# Mutating a nanobody against an integron gene cassette protein

Target, a bacterial integron gene cassette protein: MRNLYTKSLEADIRQACNAAGASEPERNRDGILETTLADGETTVVIVPDEALRLVFKQDGKVTGTAALTGHMASPVMIALLLENANI

Starting binder, a nanobody (VHH): QVQLQESGGGSVQAGGSLKLSCAASGRFRILVIIGWFRQAPGQDREFVATISLKGSTYYADSVKGRFTISRDNAKNTGYLQMNSLKPEDTAVYYCAALVLSPGPEWDAYAYWGQGTQVTVSS

Predicted complex (target, then binder):
Amino acid sequence: MRNLYTKSLEADIRQACNAAGASEPERNRDGILETTLADGETTVVIVPDEALRLVFKQDGKVTGTAALTGHMASPVMIALLLENANI
Amino acid sequence: QVQLQESGGGSVQAGGSLKLSCAASGRFRILVIIGWFRQAPGQDREFVATISLKGSTYYADSVKGRFTISRDNAKNTGYLQMNSLKPEDTAVYYCAALVLSPGPEWDAYAYWGQGTQVTVSS
Repeated sequence: MRNLYTKSLEADIRQACNAAGASEPERNRDGILETTLADGETTVVIVPDEALRLVFKQDGKVTGTAALTGHMASPVMIALLLENANI
Repeated sequence: QVQLQESGGGSVQAGGSLKLSCAASGRFRILVIIGWFRQAPGQDREFVATISLKGSTYYADSVKGRFTISRDNAKNTGYLQMNSLKPEDTAVYYCAALVLSPGPEWDAYAYWGQGTQVTVSS
């Protein structure tokens, strides 16, 4: 499985997860980073594409999505998104 | 479609103040996150400040203590109060927002404004 993340993007994602109280991200079998939010119930699949896409799941069901484009995919913006998902 | 319109840019002398506004219009449920970025000639676009729906704020180190971000949720508008301006603050300032789409699903998308010029003279 190819590495789908640049070094700087992966570092930003890990910094954001730490800041938001989410678990340390781990790669799934497809090489895509996943984390669990502070609620312990929501998993987030973080997909690098033309935008940074986040898919939120609870009990195996998608509960929401988000896309951050360009410079909005910064550690602070990702952390705030993780803290404010599922409102 | 969602549009973000910046206003309040202009020219000031060093030490002066400006207040930028970013008004959102179009079809959406709520602005989850409002932020400001800037780009000086020959440089990459850089983060300035952001505010969440719950009111949490974050600032770049270069502007902390001088800039204040706020939002008026009833008006779907964000503000950036810029005090003690320096020539190094000269840039095009872009509003950015993470916007929750209409409907029952939580689907959020990023939108950018067109930018407003801020020029700070020595």

The site on the target includes a helix bearing Val76, Met77, Leu80, Leu81, Glu83 and Asn84, followed by a tail ending at Ile87. A strand from Val62 to Leu68, the nearby Phe56, and a loop carrying Thr69, His71 and Met72 complete it. The nanobody's binding loops CDR1 and CDR2 face the helix, CDR3 runs along the strand, and framework residues cover the target loop.

Numbering is sequential along each chain and follows no antibody scheme. All structures and binding outcomes here are computed, not measured. Each candidate is built on and compared with the reference, the best design so far.

## Strand and helix contacts

The first candidate puts valine in place of Ala108 in CDR3. The alanine touches target Ala66 and forms backbone hydrogen bonds with Thr65 and Ala67. Predicted affinity is essentially unchanged, and the mutation is not kept. Valine retains the Ala66 contact and the Thr65 bond but loses the bond to Ala67. This pairing works through the backbone, so a larger side chain may have little to add.

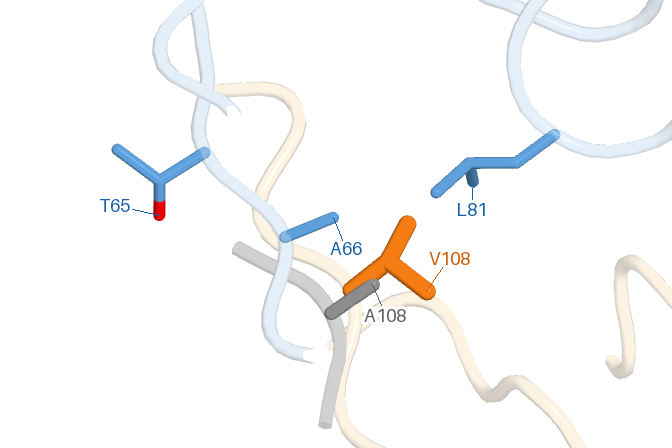
Valine (orange) in place of binder Ala108 (gray), with target Thr65, Ala66 and Leu81 in blue. Each close-up shows one of several predicted models, with close polar atoms joined by dashes; a bond that most other predictions lack is treated as absent in the text.

Next comes tyrosine in place of Ser52, a CDR2 residue that only grazes target Leu80 and Asn84. The predicted effect is neutral, and the reference stands. The tyrosine rests against Asn84 and hydrogen-bonds to its backbone, while binder Trp106 loses contact with target Leu81, Ala85 and Asn86. Gains and losses may cancel.

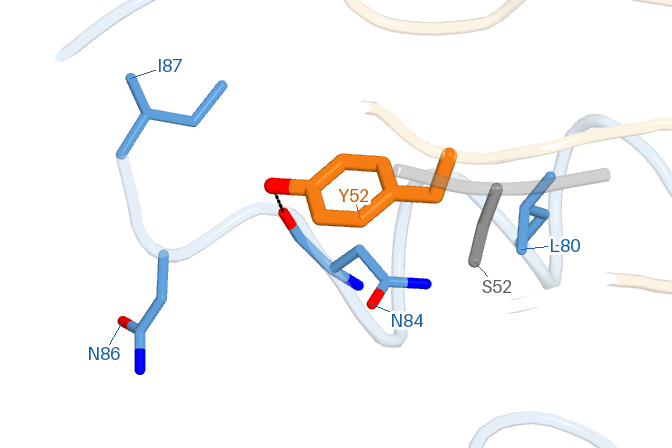
Tyrosine in place of binder Ser52, with target Leu80, Asn84, Asn86 and Ile87.

A CDR3 candidate combines phenylalanine in place of Leu98, which touches target Leu81, with proline in place of the strand-pairing Ala108. Predicted affinity falls sharply, and both are dropped. The complex cannot be modelled reliably. Proline lacks the amide hydrogen used in strand pairing, and phenylalanine may crowd the helix, but their effects cannot be separated.

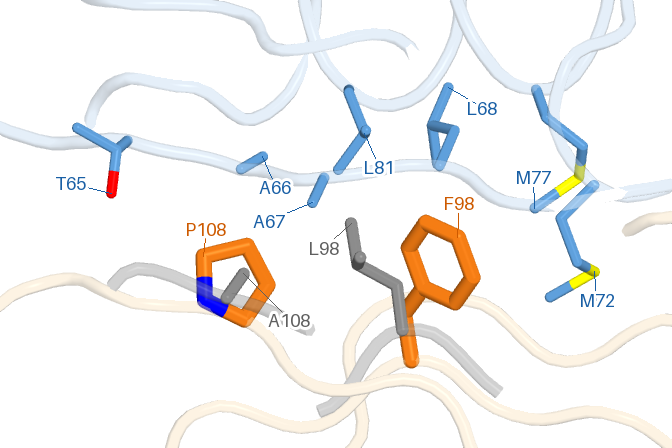
Phenylalanine and proline in place of binder Leu98 and Ala108, with target Thr65 to Leu68, Met72, Met77 and Leu81.

Asparagine in place of binder Leu98 changes only the side chain that meets target Leu81. The predicted effect is strongly negative, so leucine stays. Again no dependable binding geometry emerges. A polar amide is probably a poor partner for this hydrophobic part of the helix.

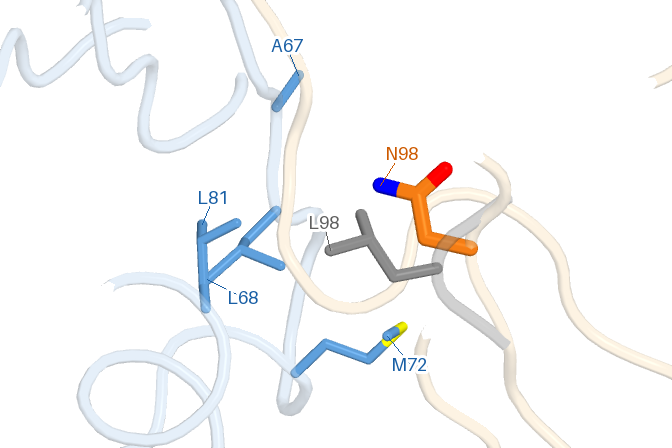
Asparagine in place of binder Leu98, overlaid on the reference pose, with target Ala67, Leu68, Met72 and Leu81.

In CDR2, arginine goes in place of Thr50, which sits against target Met77 and Leu80. Predicted affinity falls steeply, and the candidate is set aside. The nanobody's placement becomes uncertain, plausibly because a long, charged side chain finds neither room nor a polar partner here.

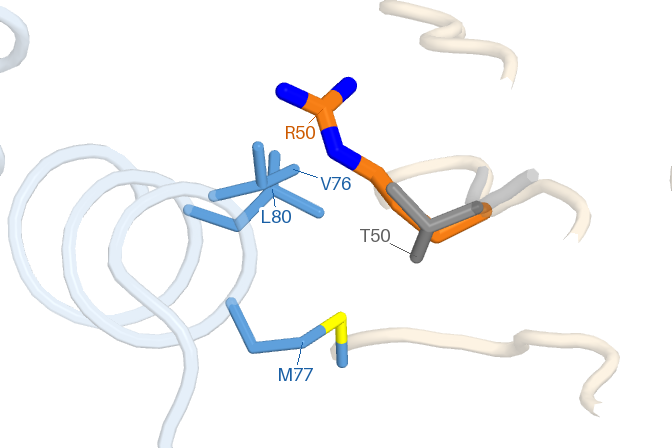
Arginine in place of binder Thr50, with target Val76, Met77 and Leu80.

## The ends of the strand and the helix tail

The next candidate has leucine in place of Glu105, a CDR3 residue with no consistent partner on the target. Predicted affinity rises, and this becomes the reference. Leucine lies against target Thr63, although binder Trp106 loses touch with target Leu81. A nonpolar side chain can cover threonine's methyl group, which may extend the interface along the strand.

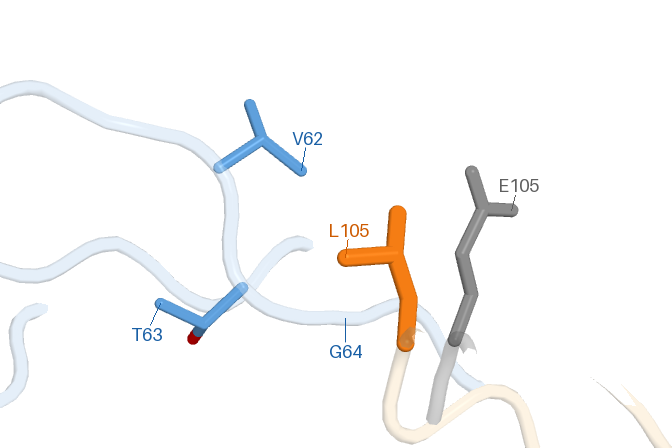
Leucine in place of binder Glu105, with target Val62, Thr63 and Gly64.

Arginine in place of Lys54 alters a CDR2 residue that touches target Ile87. The predicted effect is positive, and the mutation is carried forward. The arginine only brushes target Glu83 and Asn84, and binder Leu53 loses its own Ile87 contact. These contacts do not explain the gain.

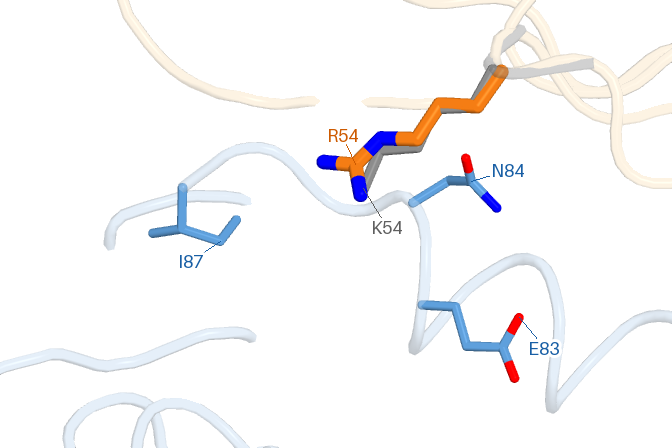
Arginine in place of binder Lys54, with target Glu83, Asn84 and Ile87.

Back in CDR3, aspartate goes in place of Ala110, which touches target Met72 and shares a backbone hydrogen bond with Ala67. Predicted affinity rises, giving a new reference. Aspartate contacts target Leu68, Thr69 and Met72, and hydrogen-bonds to the backbone and side chain of Thr69. Its short carboxylate seems well matched to the hydrogen-bond donors where the strand turns into the loop.

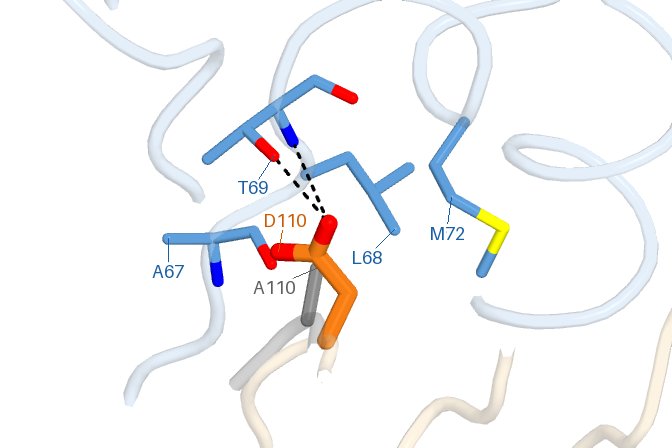
Aspartate in place of binder Ala110, with target Ala67, Leu68, Thr69 and Met72.

Two CDR2 mutations arrive together: valine in place of Leu53 and threonine in place of Ser56. The old residues skim target Asn84 and Leu80, respectively. The pair has a positive predicted effect, and both join the reference. Valine now meets target Ile87, and threonine rests on Leu80. These compact, branched side chains probably fit the hydrophobic surface more closely, though neither can be credited alone.

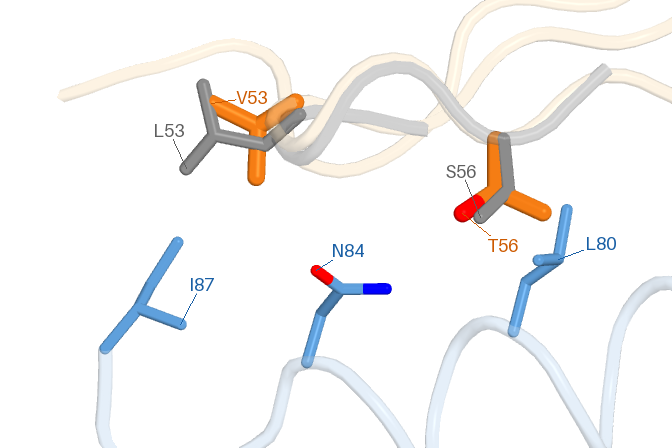
Valine and threonine in place of binder Leu53 and Ser56, with target Leu80, Asn84 and Ile87.

Tyrosine in place of binder Leu105 revisits the contact with target Thr63. Predicted affinity holds level, so leucine remains. The ring touches the same threonine, suggesting that either side chain covers it adequately.

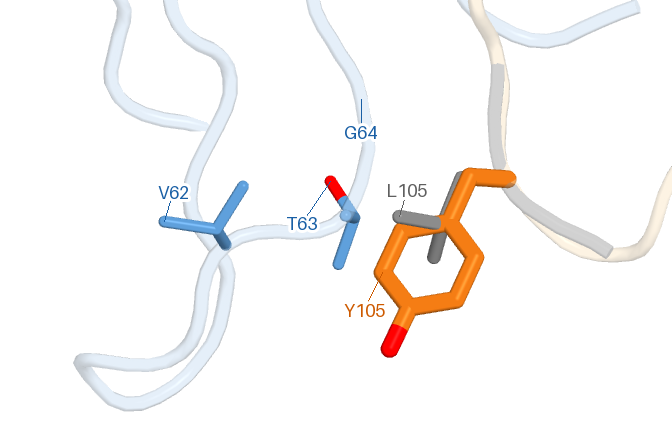
Tyrosine in place of binder Leu105, with target Val62, Thr63 and Gly64.

Another CDR3 candidate carries arginine in place of Leu100, which makes no lasting contact with the target. The predicted effect is negligible, and the reference is unchanged. Arginine just reaches target Ile87, and binder Trp106 gains a hydrogen bond to that residue's backbone. The mutated position may be too exposed to matter much.

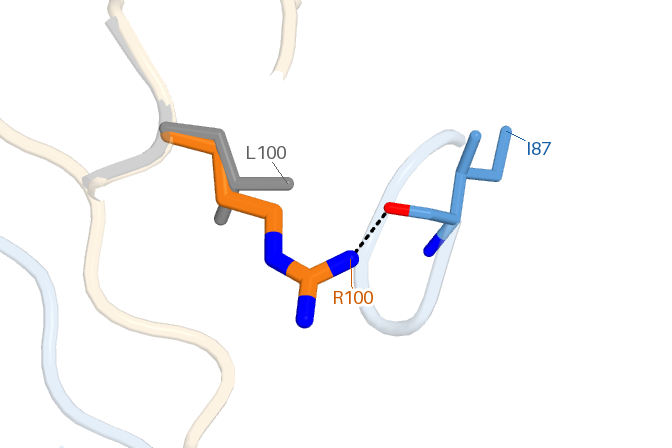
Arginine in place of binder Leu100, with target Ile87.

## The helix face and its surroundings

In CDR1, leucine in place of Val32 is paired with valine in place of Ile33. Val32 lightly touches target Asn84, while Ile33 lies against target Leu80 and Leu81. Predicted affinity falls, and neither mutation is kept. The leucine reaches target Ile87, and the new valine contacts Met77 and Leu80 but no longer Leu81. Thinner coverage of the helix may be the cost, though this candidate cannot assign it to one mutation.

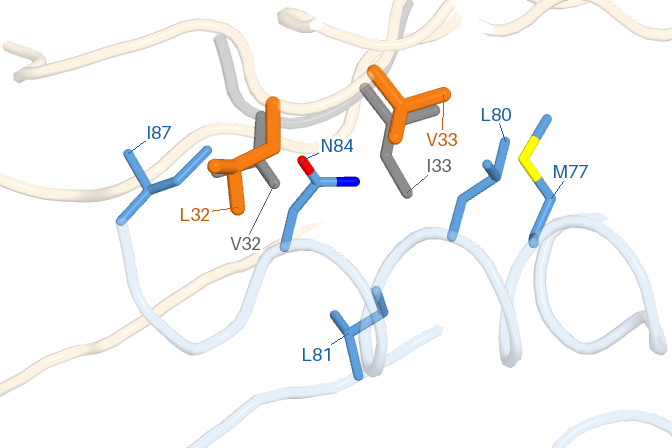
Leucine and valine in place of binder Val32 and Ile33, with target Met77, Leu80, Leu81, Asn84 and Ile87.

Leucine in place of binder Val32 returns, now with arginine in place of Leu100. The valine is at the fringe of target Asn84, and Leu100 has no regular partner. Predicted affinity stays about the same, and the reference is retained. The new leucine again touches target Ile87, and arginine hydrogen-bonds to its backbone, apparently to little benefit. Since leucine is tolerated here, the previous loss more likely comes from shortening binder Ile33.

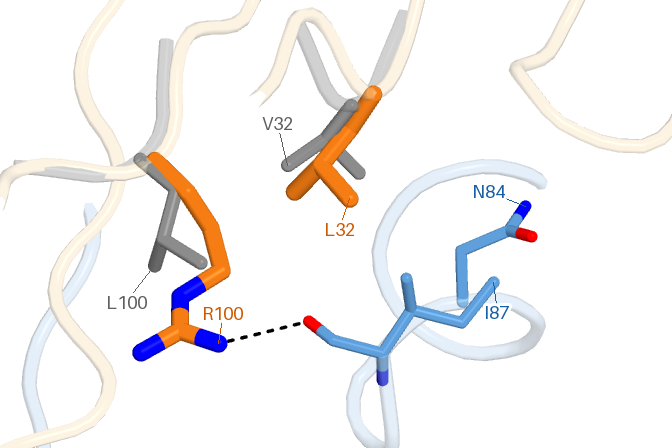
Leucine and arginine in place of binder Val32 and Leu100, with target Asn84 and Ile87.

Isoleucine in place of binder Thr50 changes the contact with target Met77 and Leu80. The predicted effect is large and negative, and threonine stays. Isoleucine keeps those partners and adds Val76, but binder Phe37 and Phe47 lose target Met77, and binder Ile33 loses target Leu81. The extra bulk may shift the helix away from these neighbours.

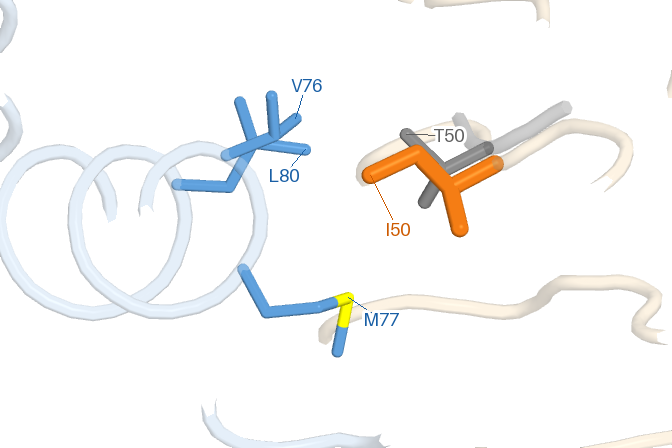
Isoleucine in place of binder Thr50, with target Val76, Met77 and Leu80.

Serine in place of binder Thr50 presents a smaller side chain to the same target residues. Predicted affinity falls, though less than with isoleucine, and the mutation is discarded. Serine touches target Met77 but not Leu80, probably for lack of threonine's methyl group. Together with the arginine and isoleucine results, this suggests a space closely fitted to threonine.

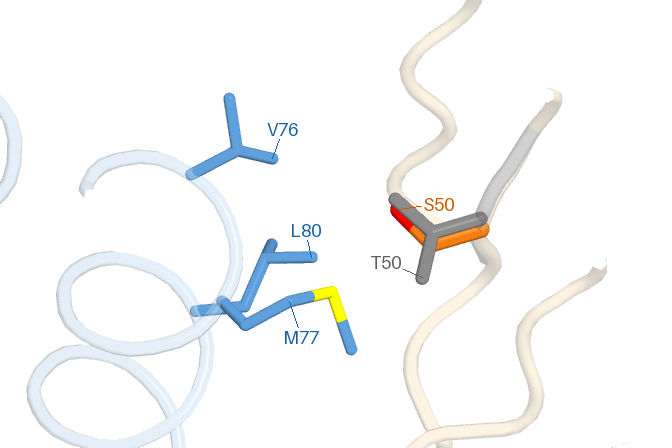
Serine in place of binder Thr50, with target Val76, Met77 and Leu80.

## The loop around target Met72

Tyrosine goes in place of Gly35, a CDR1 residue in marginal contact with target Met77. A steep fall in predicted affinity follows, so glycine is retained. The ring meets target Met72 and Met77, but binder Ala96 and Thr50 lose their respective contacts with them. The hydrogen bond from binder Asp44 to target His71 also disappears. The ring likely acts as a wedge between the surfaces.

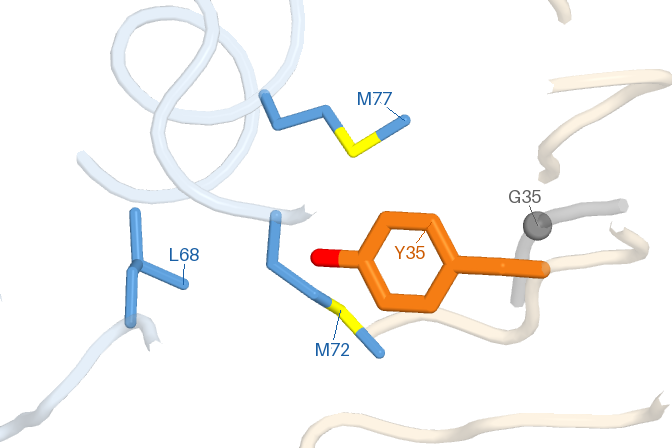
Tyrosine in place of binder Gly35, with target Leu68, Met72 and Met77.

Tyrosine in place of binder Asp110 replaces the residue that hydrogen-bonds to target Thr69 and touches Leu68 and Met72. The predicted effect is strongly negative, and aspartate remains. Tyrosine keeps only the Met72 contact, and binder Asp44 and Arg45 lose their hydrogen bonds to target His71. The ring appears unable to reproduce aspartate's bonding and may displace the loop.

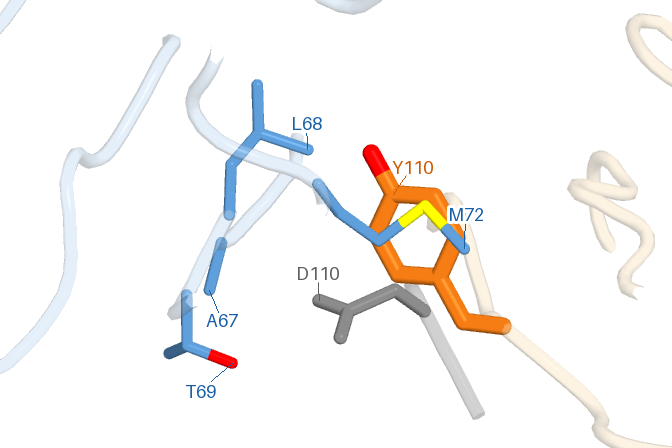
Tyrosine in place of binder Asp110, with target Ala67, Leu68, Thr69 and Met72.

## The interface as a whole

The best design carries valine in place of Leu53, arginine in place of Lys54, threonine in place of Ser56, leucine in place of Glu105 and aspartate in place of Ala110. Its predicted affinity is far above that of the starting nanobody, and its interface is modelled with confidence. In this model, binder Arg54 hydrogen-bonds to target Asn84 and the backbone of Glu83, a possible reason for its earlier benefit.

Final sequence: QVQLQESGGGSVQAGGSLKLSCAASGRFRILVIIGWFRQAPGQDREFVATISVRGTTYYADSVKGRFTISRDNAKNTGYLQMNSLKPEDTAVYYCAALVLSPGPLWDAYDYWGQGTQVTVSS

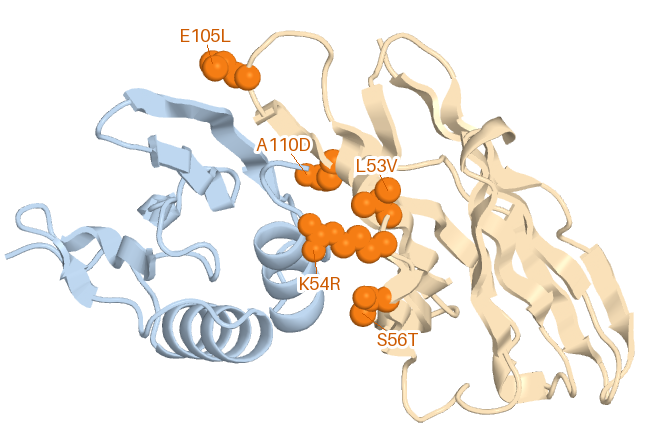
The final complex, with the target in pale blue, the binder in pale orange and the mutated side chains as orange spheres.

Against the target helix, the predictions favor a closely fitted, largely nonpolar surface. Binder Ile33, Thr50, Tyr58 and Leu98 cover target Val76, Met77, Leu80 and Leu81. Threonine is preferred at binder position 50 over the larger and smaller residues tried, and leucine at 98 over polar asparagine. At the rim, the compact binder pair Val53 and Thr56 is favored, along with Arg54 as a hydrogen-bond donor to the helix end.

Along the target strand, the favored design keeps backbone pairing through binder Trp106 and Ala108, with leucine or tyrosine at 105 to cover target Thr63. At the target loop, binder Asp110 supplies a short hydrogen-bond acceptor for Thr69, while the framework aromatics Phe37 and Trp112 cover target His71 and Met72.

The predictions argue against bulky side chains at binder positions 35, 50 and 110. Less certainly, they disfavor shortening Ile33 or introducing phenylalanine at 98 or proline at 108, each seen only in combination. Extra contacts with the helix end and tail from binder positions 32, 52 and 100 bring no clear predicted gain.